# Mutating a minibinder against a shrimp kinase

The starting design is a 94-residue minibinder modelled against the mitogen-activated protein kinase 11-like protein of the shrimp Penaeus vannamei.

Target: MAEYLKRTKGWRPSFLGRGAFGVVNLVSNGQEKLVVKLIDRLEERSFLREARALSKVSGVDGLQQVEAVVLDHEYFIIISQFAGASLGVSVEKQQVSPAQLEAALDQVCAALKRMHKAGVTHLDLHRDNVCLLLEEERVQATLIDLGLSRFEAEQHFEENQQADRRAYRKLGVEMKAVLEQGPAAEDEGHRKGKERRKKGKAKEAKKKLSR

Starting design: NLGILVDVTLRRGGKTYTLRVLLWVNRDAGEVVGRAAAFPDDDDGDDVIALSFRVTVDDDDDDATVTVSSDDPDVEISSSVEVSDDPDEALRRF

Predicted structure:
Amino acid sequence: MAEYLKRTKGWRPSFLGRGAFGVVNLVSNGQEKLVVKLIDRLEERSFLREARALSKVSGVDGLQQVEAVVLDHEYFIIISQFAGASLGVSVEKQQVSPAQLEAALDQVCAALKRMHKAGVTHLDLHRDNVCLLLEEERVQATLIDLGLSRFEAEQHFEENQQADRRAYRKLGVEMKAVLEQGPAAEDEGHRKGKERRKKGKAKEAKKKLSR
Amino acid sequence: NLGILVDVTLRRGGKTYTLRVLLWVNRDAGEVVGRAAAFPDDDDGDDVIALSFRVTVDDDDDDATVTVSSDDPDVEISSSVEVSDDPDEALRRF
Repeated sequence: MAEYLKRTKGWRPSFLGRGAFGVVNLVSNGQEKLVVKLIDRLEERSFLREARALSKVSGVDGLQQVEAVVLDHEYFIIISQFAGASLGVSVEKQQVSPAQLEAALDQVCAALKRMHKAGVTHLDLHRDNVCLLLEEERVQATLIDLGLSRFEAEQHFEENQQADRRAYRKLGVEMKAVLEQGPAAEDEGHRKGKERRKKGKAKEAKKKLSR
Repeated sequence: NLGILVDVTLRRGGKTYTLRVLLWVNRDAGEVVGRAAAFPDDDDGDDVIALSFRVTVDDDDDDATVTVSSDDPDVEISSSVEVSDDPDEALRRF
């Protein structure tokens, strides 16, 4: 697993975490970044579920995009585009503004709707299964780790859609609460610095708190 | 989307490696370049062979042309390609 990836010439692996059914690594050559998930050949059923979900959401904005699925003698391998650091980590490290968090959550909601329209429910939506790319002031959210997905052809699809919606609402409440953990001096009537474009010229939106 | 199944045989330094690769490509994409990696470690090999898949989608039917290449100049590649208009069926064949 880690030893296998460390044999990569010109490509450097680093551990990203564990998904539902496999080990996830970031592999980079300095110019490109790929996410490599290794699933033991004994976990065929789990692999097929994840691969089928990824197939159904291929090309869908806001969902994990697969570069390739590879079968070799030791592993099922899922190779995906790098989608950024986890939402949970980004919020805990205060790396996003409240406006960026709201934009990210709106994107998650939209992605979840597109996923459901493609006949797939996620069923494992939480802070570590959303990735954020932060470039300048833009935020791009991507849902990842579809290993627990269920499909429209299976039983309980409507109930599973509602479960995803509940998880989304819970995620929103939790992430906003975590982001607000900081100096409480800003809460009451002193909450002017929350608008990310707060410098007297940060944003025209300030003429109406469009935050 | 099209499901594209590629059986790849790589030869480097007298050793032969085989792998099966599955790609999903949007019917409207025209040309797409995908990336994959082969991990030949069935002996003391400790290298990764990076592969590029250049896929050209045929507008007239559900078909595509695939070119497989590697950054490693010492790698010889042969491949066979099967294209499916049903990605789920392609996965089952995988």

The binder's second strand pairs with a target strand, making backbone hydrogen bonds from R20 to target L71 and from L22 to target V69. Binder W24 and L91 rest against a target helix, and R35 forms a salt bridge with target E32.

All structures and outcomes here are model predictions, untested by experiment. Each trial mutates the binder and is compared with the current lead, initially the starting design.

## Trial 1: F39Y, R92N and F94Y

Loop residue F39 contacts target Y4, L5 and I77, helical R92 lies near the like-charged target R52, and terminal F94 touches target F47, V69, V70 and L71. Is predicted binding after F39Y, R92N and F94Y up, down or flat?

Result: Down. The variant cannot be placed reliably. New hydroxyls may suit these largely nonpolar contacts poorly, but no single mutation can be blamed.

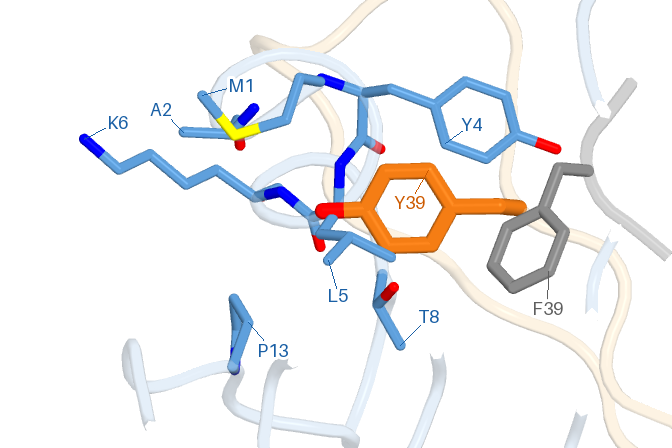
F39Y overlaid on the earlier pose near target Y4 and L5, with the old side chain gray, the new one orange and target residues blue. Only one of the repeated predictions is pictured each time, with dashes for its possible hydrogen bonds; only those that persist from model to model count as bonds in the text.

## Trial 2: L22V

In strand 2, L22 pairs with the backbone of target V69. Would you estimate that L22V improves, impairs or maintains binding?

Result: Likely maintains. The pose shifts, bringing R20 against target L71 and V48 against target P13. The pairing survives, as it uses main-chain atoms.

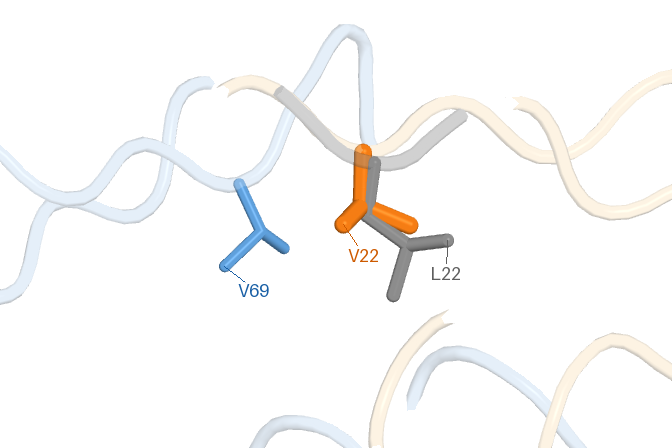
L22V beside target V69.

## Trial 3: D41E

Loop residue D41 sits near another acid, target E74. Can the D41E variant out-bind the current lead in the model?

Result: No, it ties. In a shifted pose, the longer acid only grazes target H73, apparently adding little.

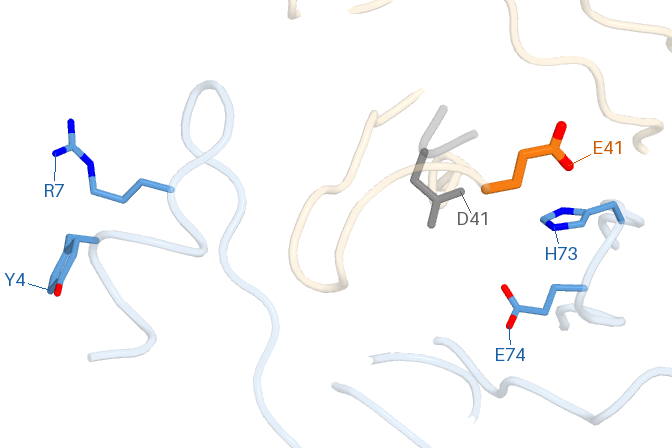
D41E near target H73 and E74.

## Trial 4: F39Y

F39 touches target Y4, L5 and I77, and its backbone hydrogen-bonds to Y4. Is predicted binding after F39Y alone up, down or flat?

Result: Flat. The binder shifts and the tyrosine meets target V36 instead. The loss in trial 1 therefore probably involves the other mutations, alone or in combination with this one.

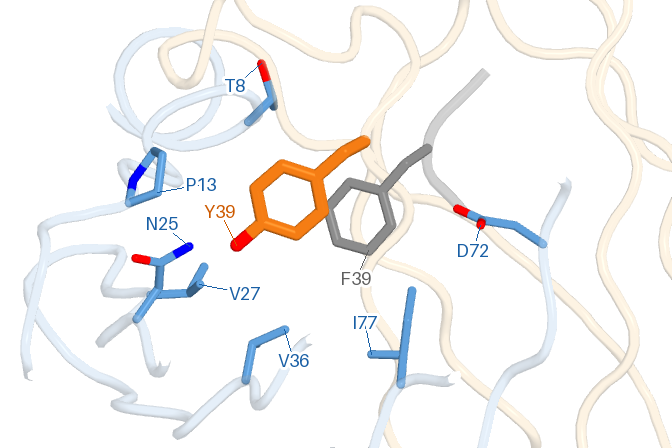
F39Y near target V36 and I77.

## Trial 5: W24D

W24, in strand 2, covers target L54, S55, V66 and V69 and hydrogen-bonds to S55. Is W24D expected to improve, impair or maintain binding?

Result: Likely maintains. Aspartate keeps a hydrogen bond to target S55, and a shift brings V48 against target P13. These may offset the missing ring, which seems dispensable in this design.

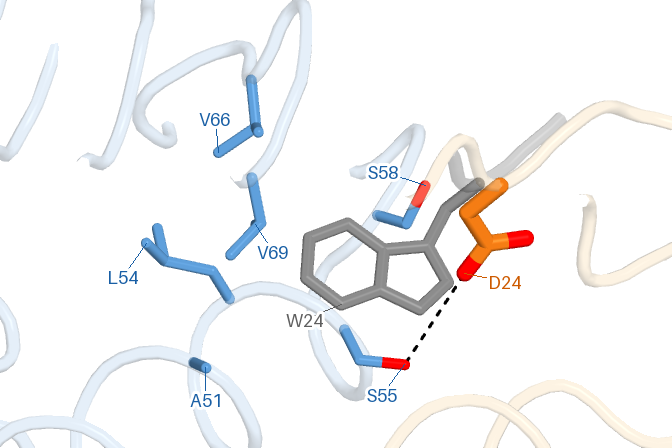
W24D near target L54, S55 and V66.

## Trial 6: A37L

A37, in strand 3, makes only faint contact with target V70 and I79. Can the A37L variant out-bind the current lead in the model?

Result: Yes, by a wide margin, and it becomes the current lead. The pose adjusts, and leucine nestles among target W11, V27, L34 and I79. It probably buries a hydrophobic patch that alanine is too short to reach.

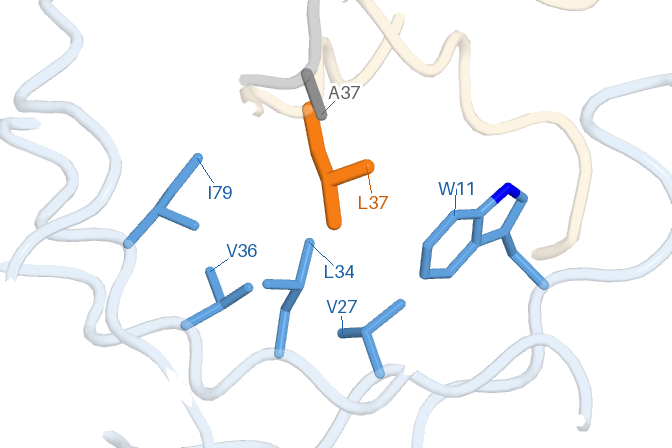
A37L among target W11, V27, L34 and I79.

## Trial 7: F39W and A50F

F39 now touches target V36 and I77, while A50, in strand 4, touches target W11. Is predicted binding after F39W and A50F up, down or flat?

Result: Down. W39 keeps only target I77, and F50 reaches target V27 and L34. W24 gains a hydrogen bond to target S55, but L37 loses target W11 and L34, suggesting that the added bulk crowds it out.

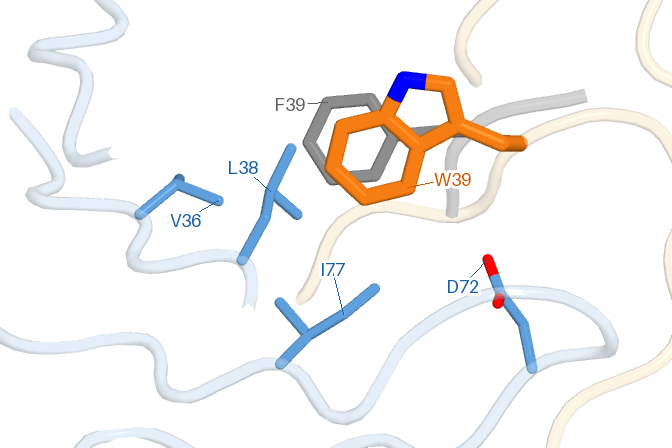
F39W near target V36 and I77.

## Trial 8: L19A and R35G

L19, in strand 2, leans on target V70. R35, in strand 3, forms a salt bridge with target E32, touches target L34 and hydrogen-bonds to target E67 through the backbone. Would you estimate that L19A with R35G improves, impairs or maintains binding?

Result: Likely impairs, severely. No credible complex emerges. Both mutations remove contacting side chains, and glycine may also loosen the strand, so either could be responsible.

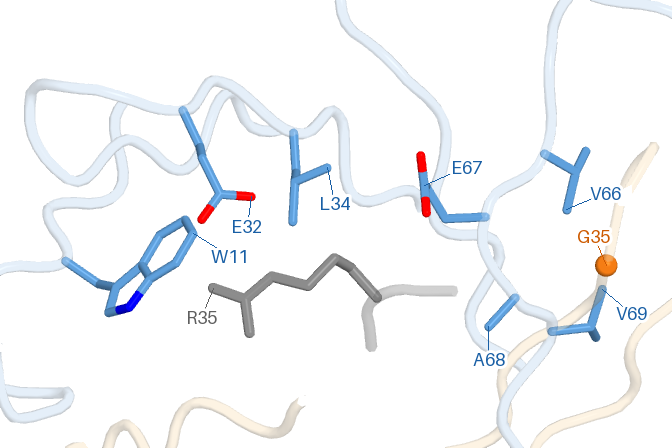
R35G overlaid on the earlier pose near target E32, L34 and E67.

## Trial 9: D46S and P73D

Both positions lie in loops. D46 brushes target K9 and T8, while P73 has no lasting target contact. Can the variant with D46S and P73D out-bind the current lead in the model?

Result: Yes, it can, and both mutations are carried forward. Neither new residue holds the target, so the effect is probably indirect. In the shifted pose, W24 hydrogen-bonds to target S55, the D41 backbone bonds to target H73 and R35 lies against target E67, while F39 leaves target V36.

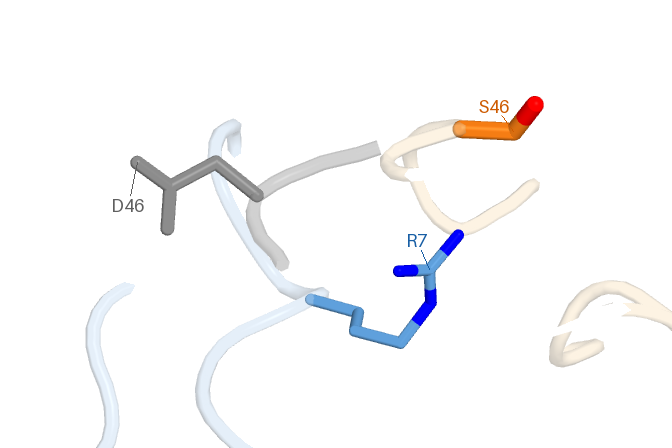
D46S near target R7, with the old binder overlaid on the new pose.

## Trial 10: G34F

G34, in strand 3, scarcely reaches target E67. Is predicted binding after G34F up, down or flat?

Result: Flat. The ring settles against target E67, but R35 loses its packing there and W24 loses target A51. The gain and losses may cancel.

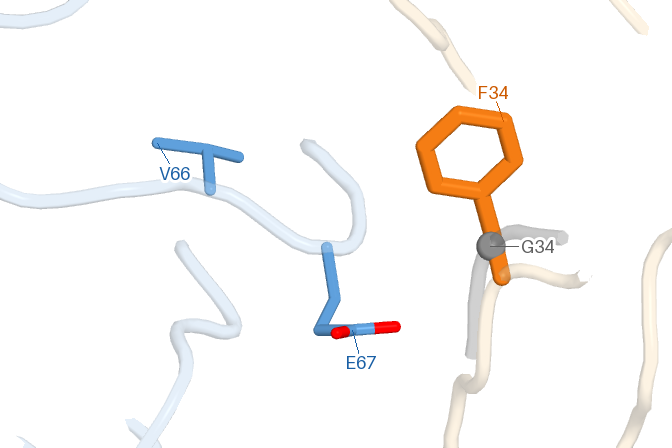
G34F beside target V66 and E67.

## Trial 11: L22V

L22 still pairs with target V69, now in a design carrying A37L, D46S and P73D. Is L22V expected to improve, impair or maintain binding here?

Result: Likely impairs. The pairing holds, but the binder shifts, separating W24 from target A51 and L91 from target L48. Valine also moves the pose in trial 2, so its cost seems to depend on which surrounding contacts the shift disturbs.

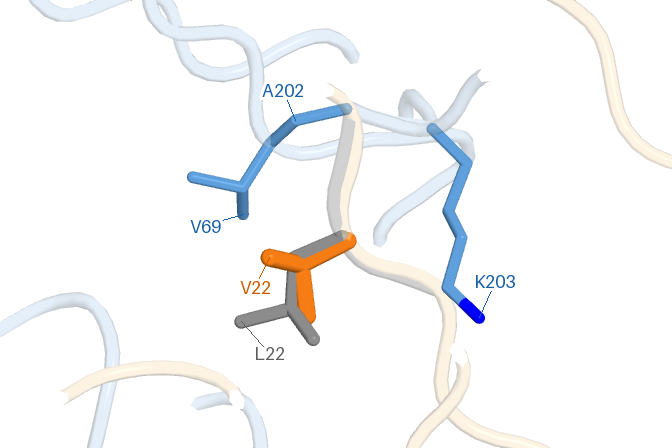
L22V with target V69, A202 and K203.

## Trial 12: L22K, S79H and E82K

L22 bonds to the backbone of target V69, whereas S79 and E82, in strand 6, have no persistent target contacts. Can the variant with L22K, S79H and E82K out-bind the current lead in the model?

Result: No, it falls far short, with no dependable pose. A charge at position 22 may disturb the paired strand, though the other mutations could also harm the fold.

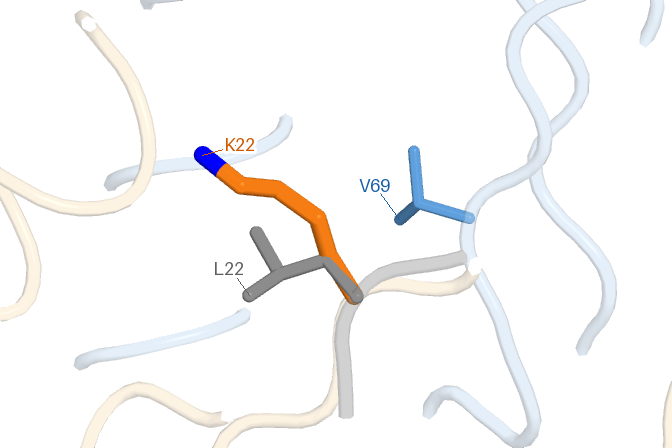
L22K beside target V69.

## Trial 13: R20Y and D72E

R20, in strand 2, pairs with the backbone of target L71, and loop residue D72 makes no regular target contact. Is predicted binding after R20Y and D72E up, down or flat?

Result: Down. Y20 keeps the pairing and E72 remains uninvolved, so the contacts do not explain the decline.

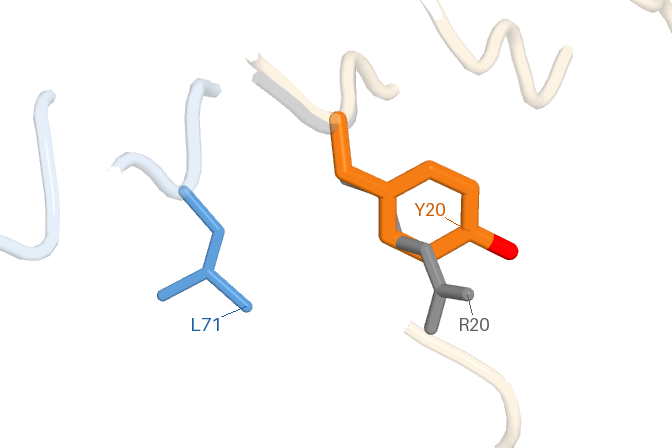
R20Y beside target L71.

## Trial 14: L23K and S70N

L23, in strand 2, rests on target A68, while S70, in strand 5, has no stable contact with the target. Would you estimate that L23K with S70N improves, impairs or maintains binding?

Result: Likely impairs. K23 hydrogen-bonds to the backbone of target E67 instead, and N70 adds no contact. The polar bond may be a poor trade for hydrophobic packing, although S70N could contribute.

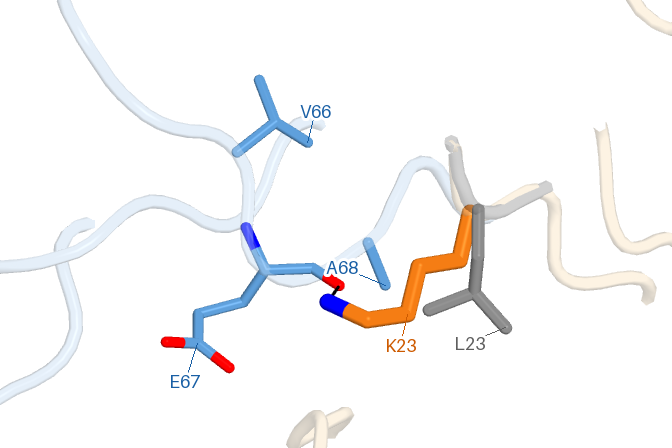
L23K near target E67 and A68.

## Trial 15: G34F, P87D and F94M

G34 skims target E67, P87 in the binder's helix skims target S55, and F94 touches target F47, V69, V70 and L71. Can the variant with G34F, P87D and F94M out-bind the current lead in the model?

Result: Yes, it can, and all three are kept. F34 lies against target E67, D87 hydrogen-bonds to target S55, and M94 retains target V69 and V70. As the pose shifts, W24 gives up its bond to S55, R35 loses its packing with E67, and D41 trades its bond to target H73 for packing. Since G34F alone is neutral, the gain probably involves P87D, F94M or the combination.

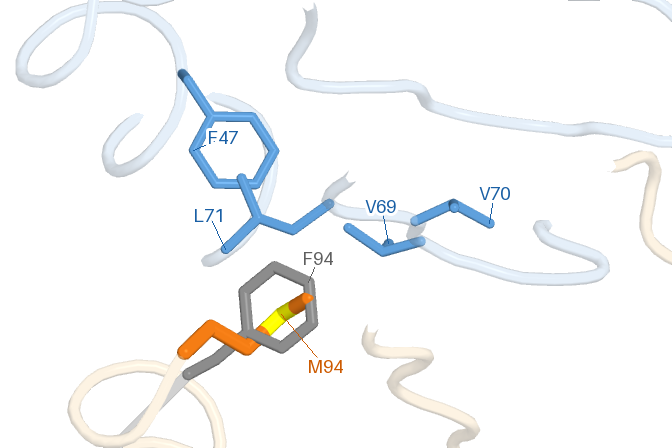
F94M near target F47, V69, V70 and L71.

## Trial 16: A36F and D47L

A36, in strand 3, lightly touches target A68, V70 and I79, and loop residue D47 grazes target K9, G10 and W11. Is predicted binding after A36F and D47L up, down or flat?

Result: Sharply down. F36 presses against target A68, V70 and I79, while L47 has no lasting contact. W24 loses target L54 and R35 loses target L34, although D71 moves away from the like-charged target E32. The ring may wedge the surfaces apart, but D47L cannot be excluded.

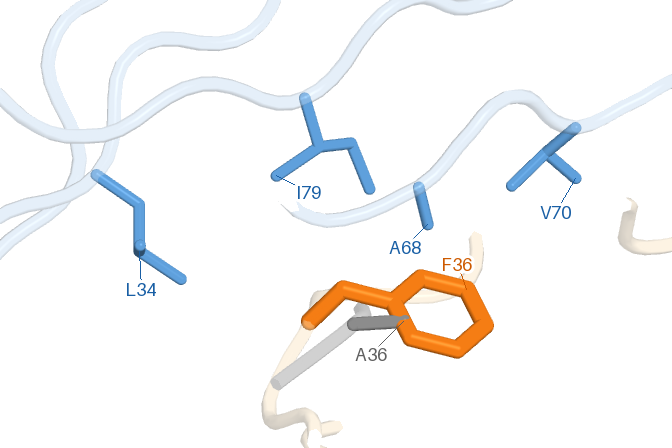
A36F near target A68, V70 and I79.

## Trial 17: L37E

L37 sits among target W11, V27 and L34. Is L37E expected to improve, impair or maintain binding?

Result: Likely impairs, severely. The model finds no convincing placement. Burying a carboxylate among nonpolar side chains is costly, which fits the preference for leucine over alanine here.

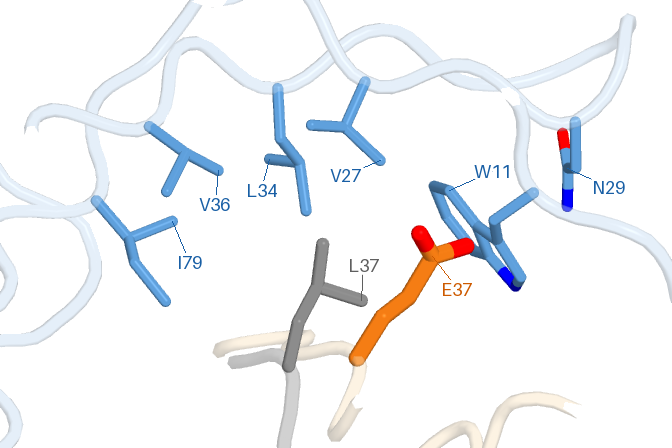
L37E overlaid on the earlier pose among target W11, V27 and L34.

## Trial 18: L19I

L19 rests against target V70. Can the L19I variant out-bind the current lead in the model?

Result: No, it ties. Isoleucine keeps target V70 and adds target D72, while a shift brings binder D41 near the like-charged target E74. Either hydrophobic side chain seems adequate.

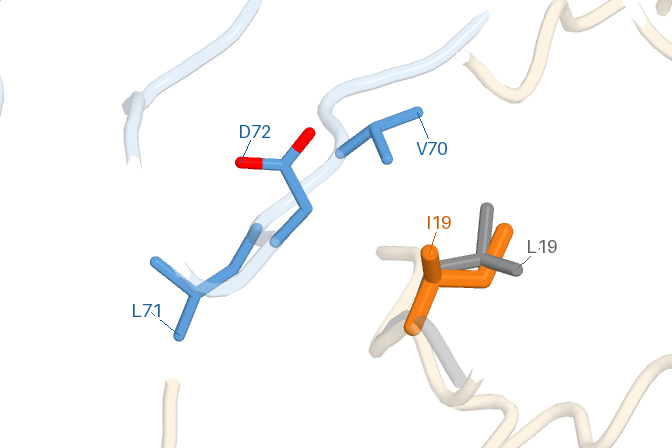
L19I near target V70 and D72.

## The resulting design

The best design comes from trial 15 and carries G34F, A37L, D46S, P73D, P87D and F94M. It is predicted to bind far better than the start, with a confidently modelled interface.

Final design: NLGILVDVTLRRGGKTYTLRVLLWVNRDAGEVVFRALAFPDDDDGSDVIALSFRVTVDDDDDDATVTVSSDDDDVEISSSVEVSDDDDEALRRM

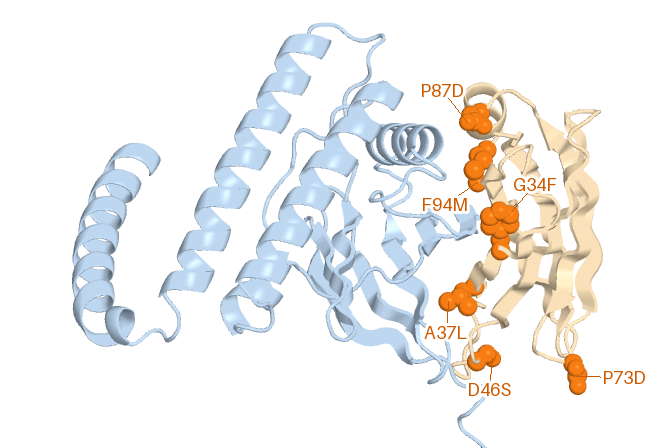
The final complex, with the target pale blue, the binder pale orange and side chains that differ from the start as orange spheres.

## What this target wants

The predictions favor a strand that pairs with target V69 and L71 through binder positions 22 and 20, with hydrophobic side chains at 19, 21 and 23 covering target V70 and A68. The clearest preference is for leucine at 37, against target W11, V27 and L34. Nearby, the best design keeps R35 paired with target E32.

Along the target helix, that design uses W24 and L91 for packing, D87 to hydrogen-bond with target S55, and D88 for a salt bridge with target R52. These are less firmly established as requirements, and aspartate can replace W24 in the starting design.

The predictions argue against an acid at 37 and valine at 22 in the improved design. More tentatively, because the evidence comes from combined mutations, they disfavor large rings at 36 or 50, lysine at 22 or 23, and stripping the side chains from 19 and 35 together.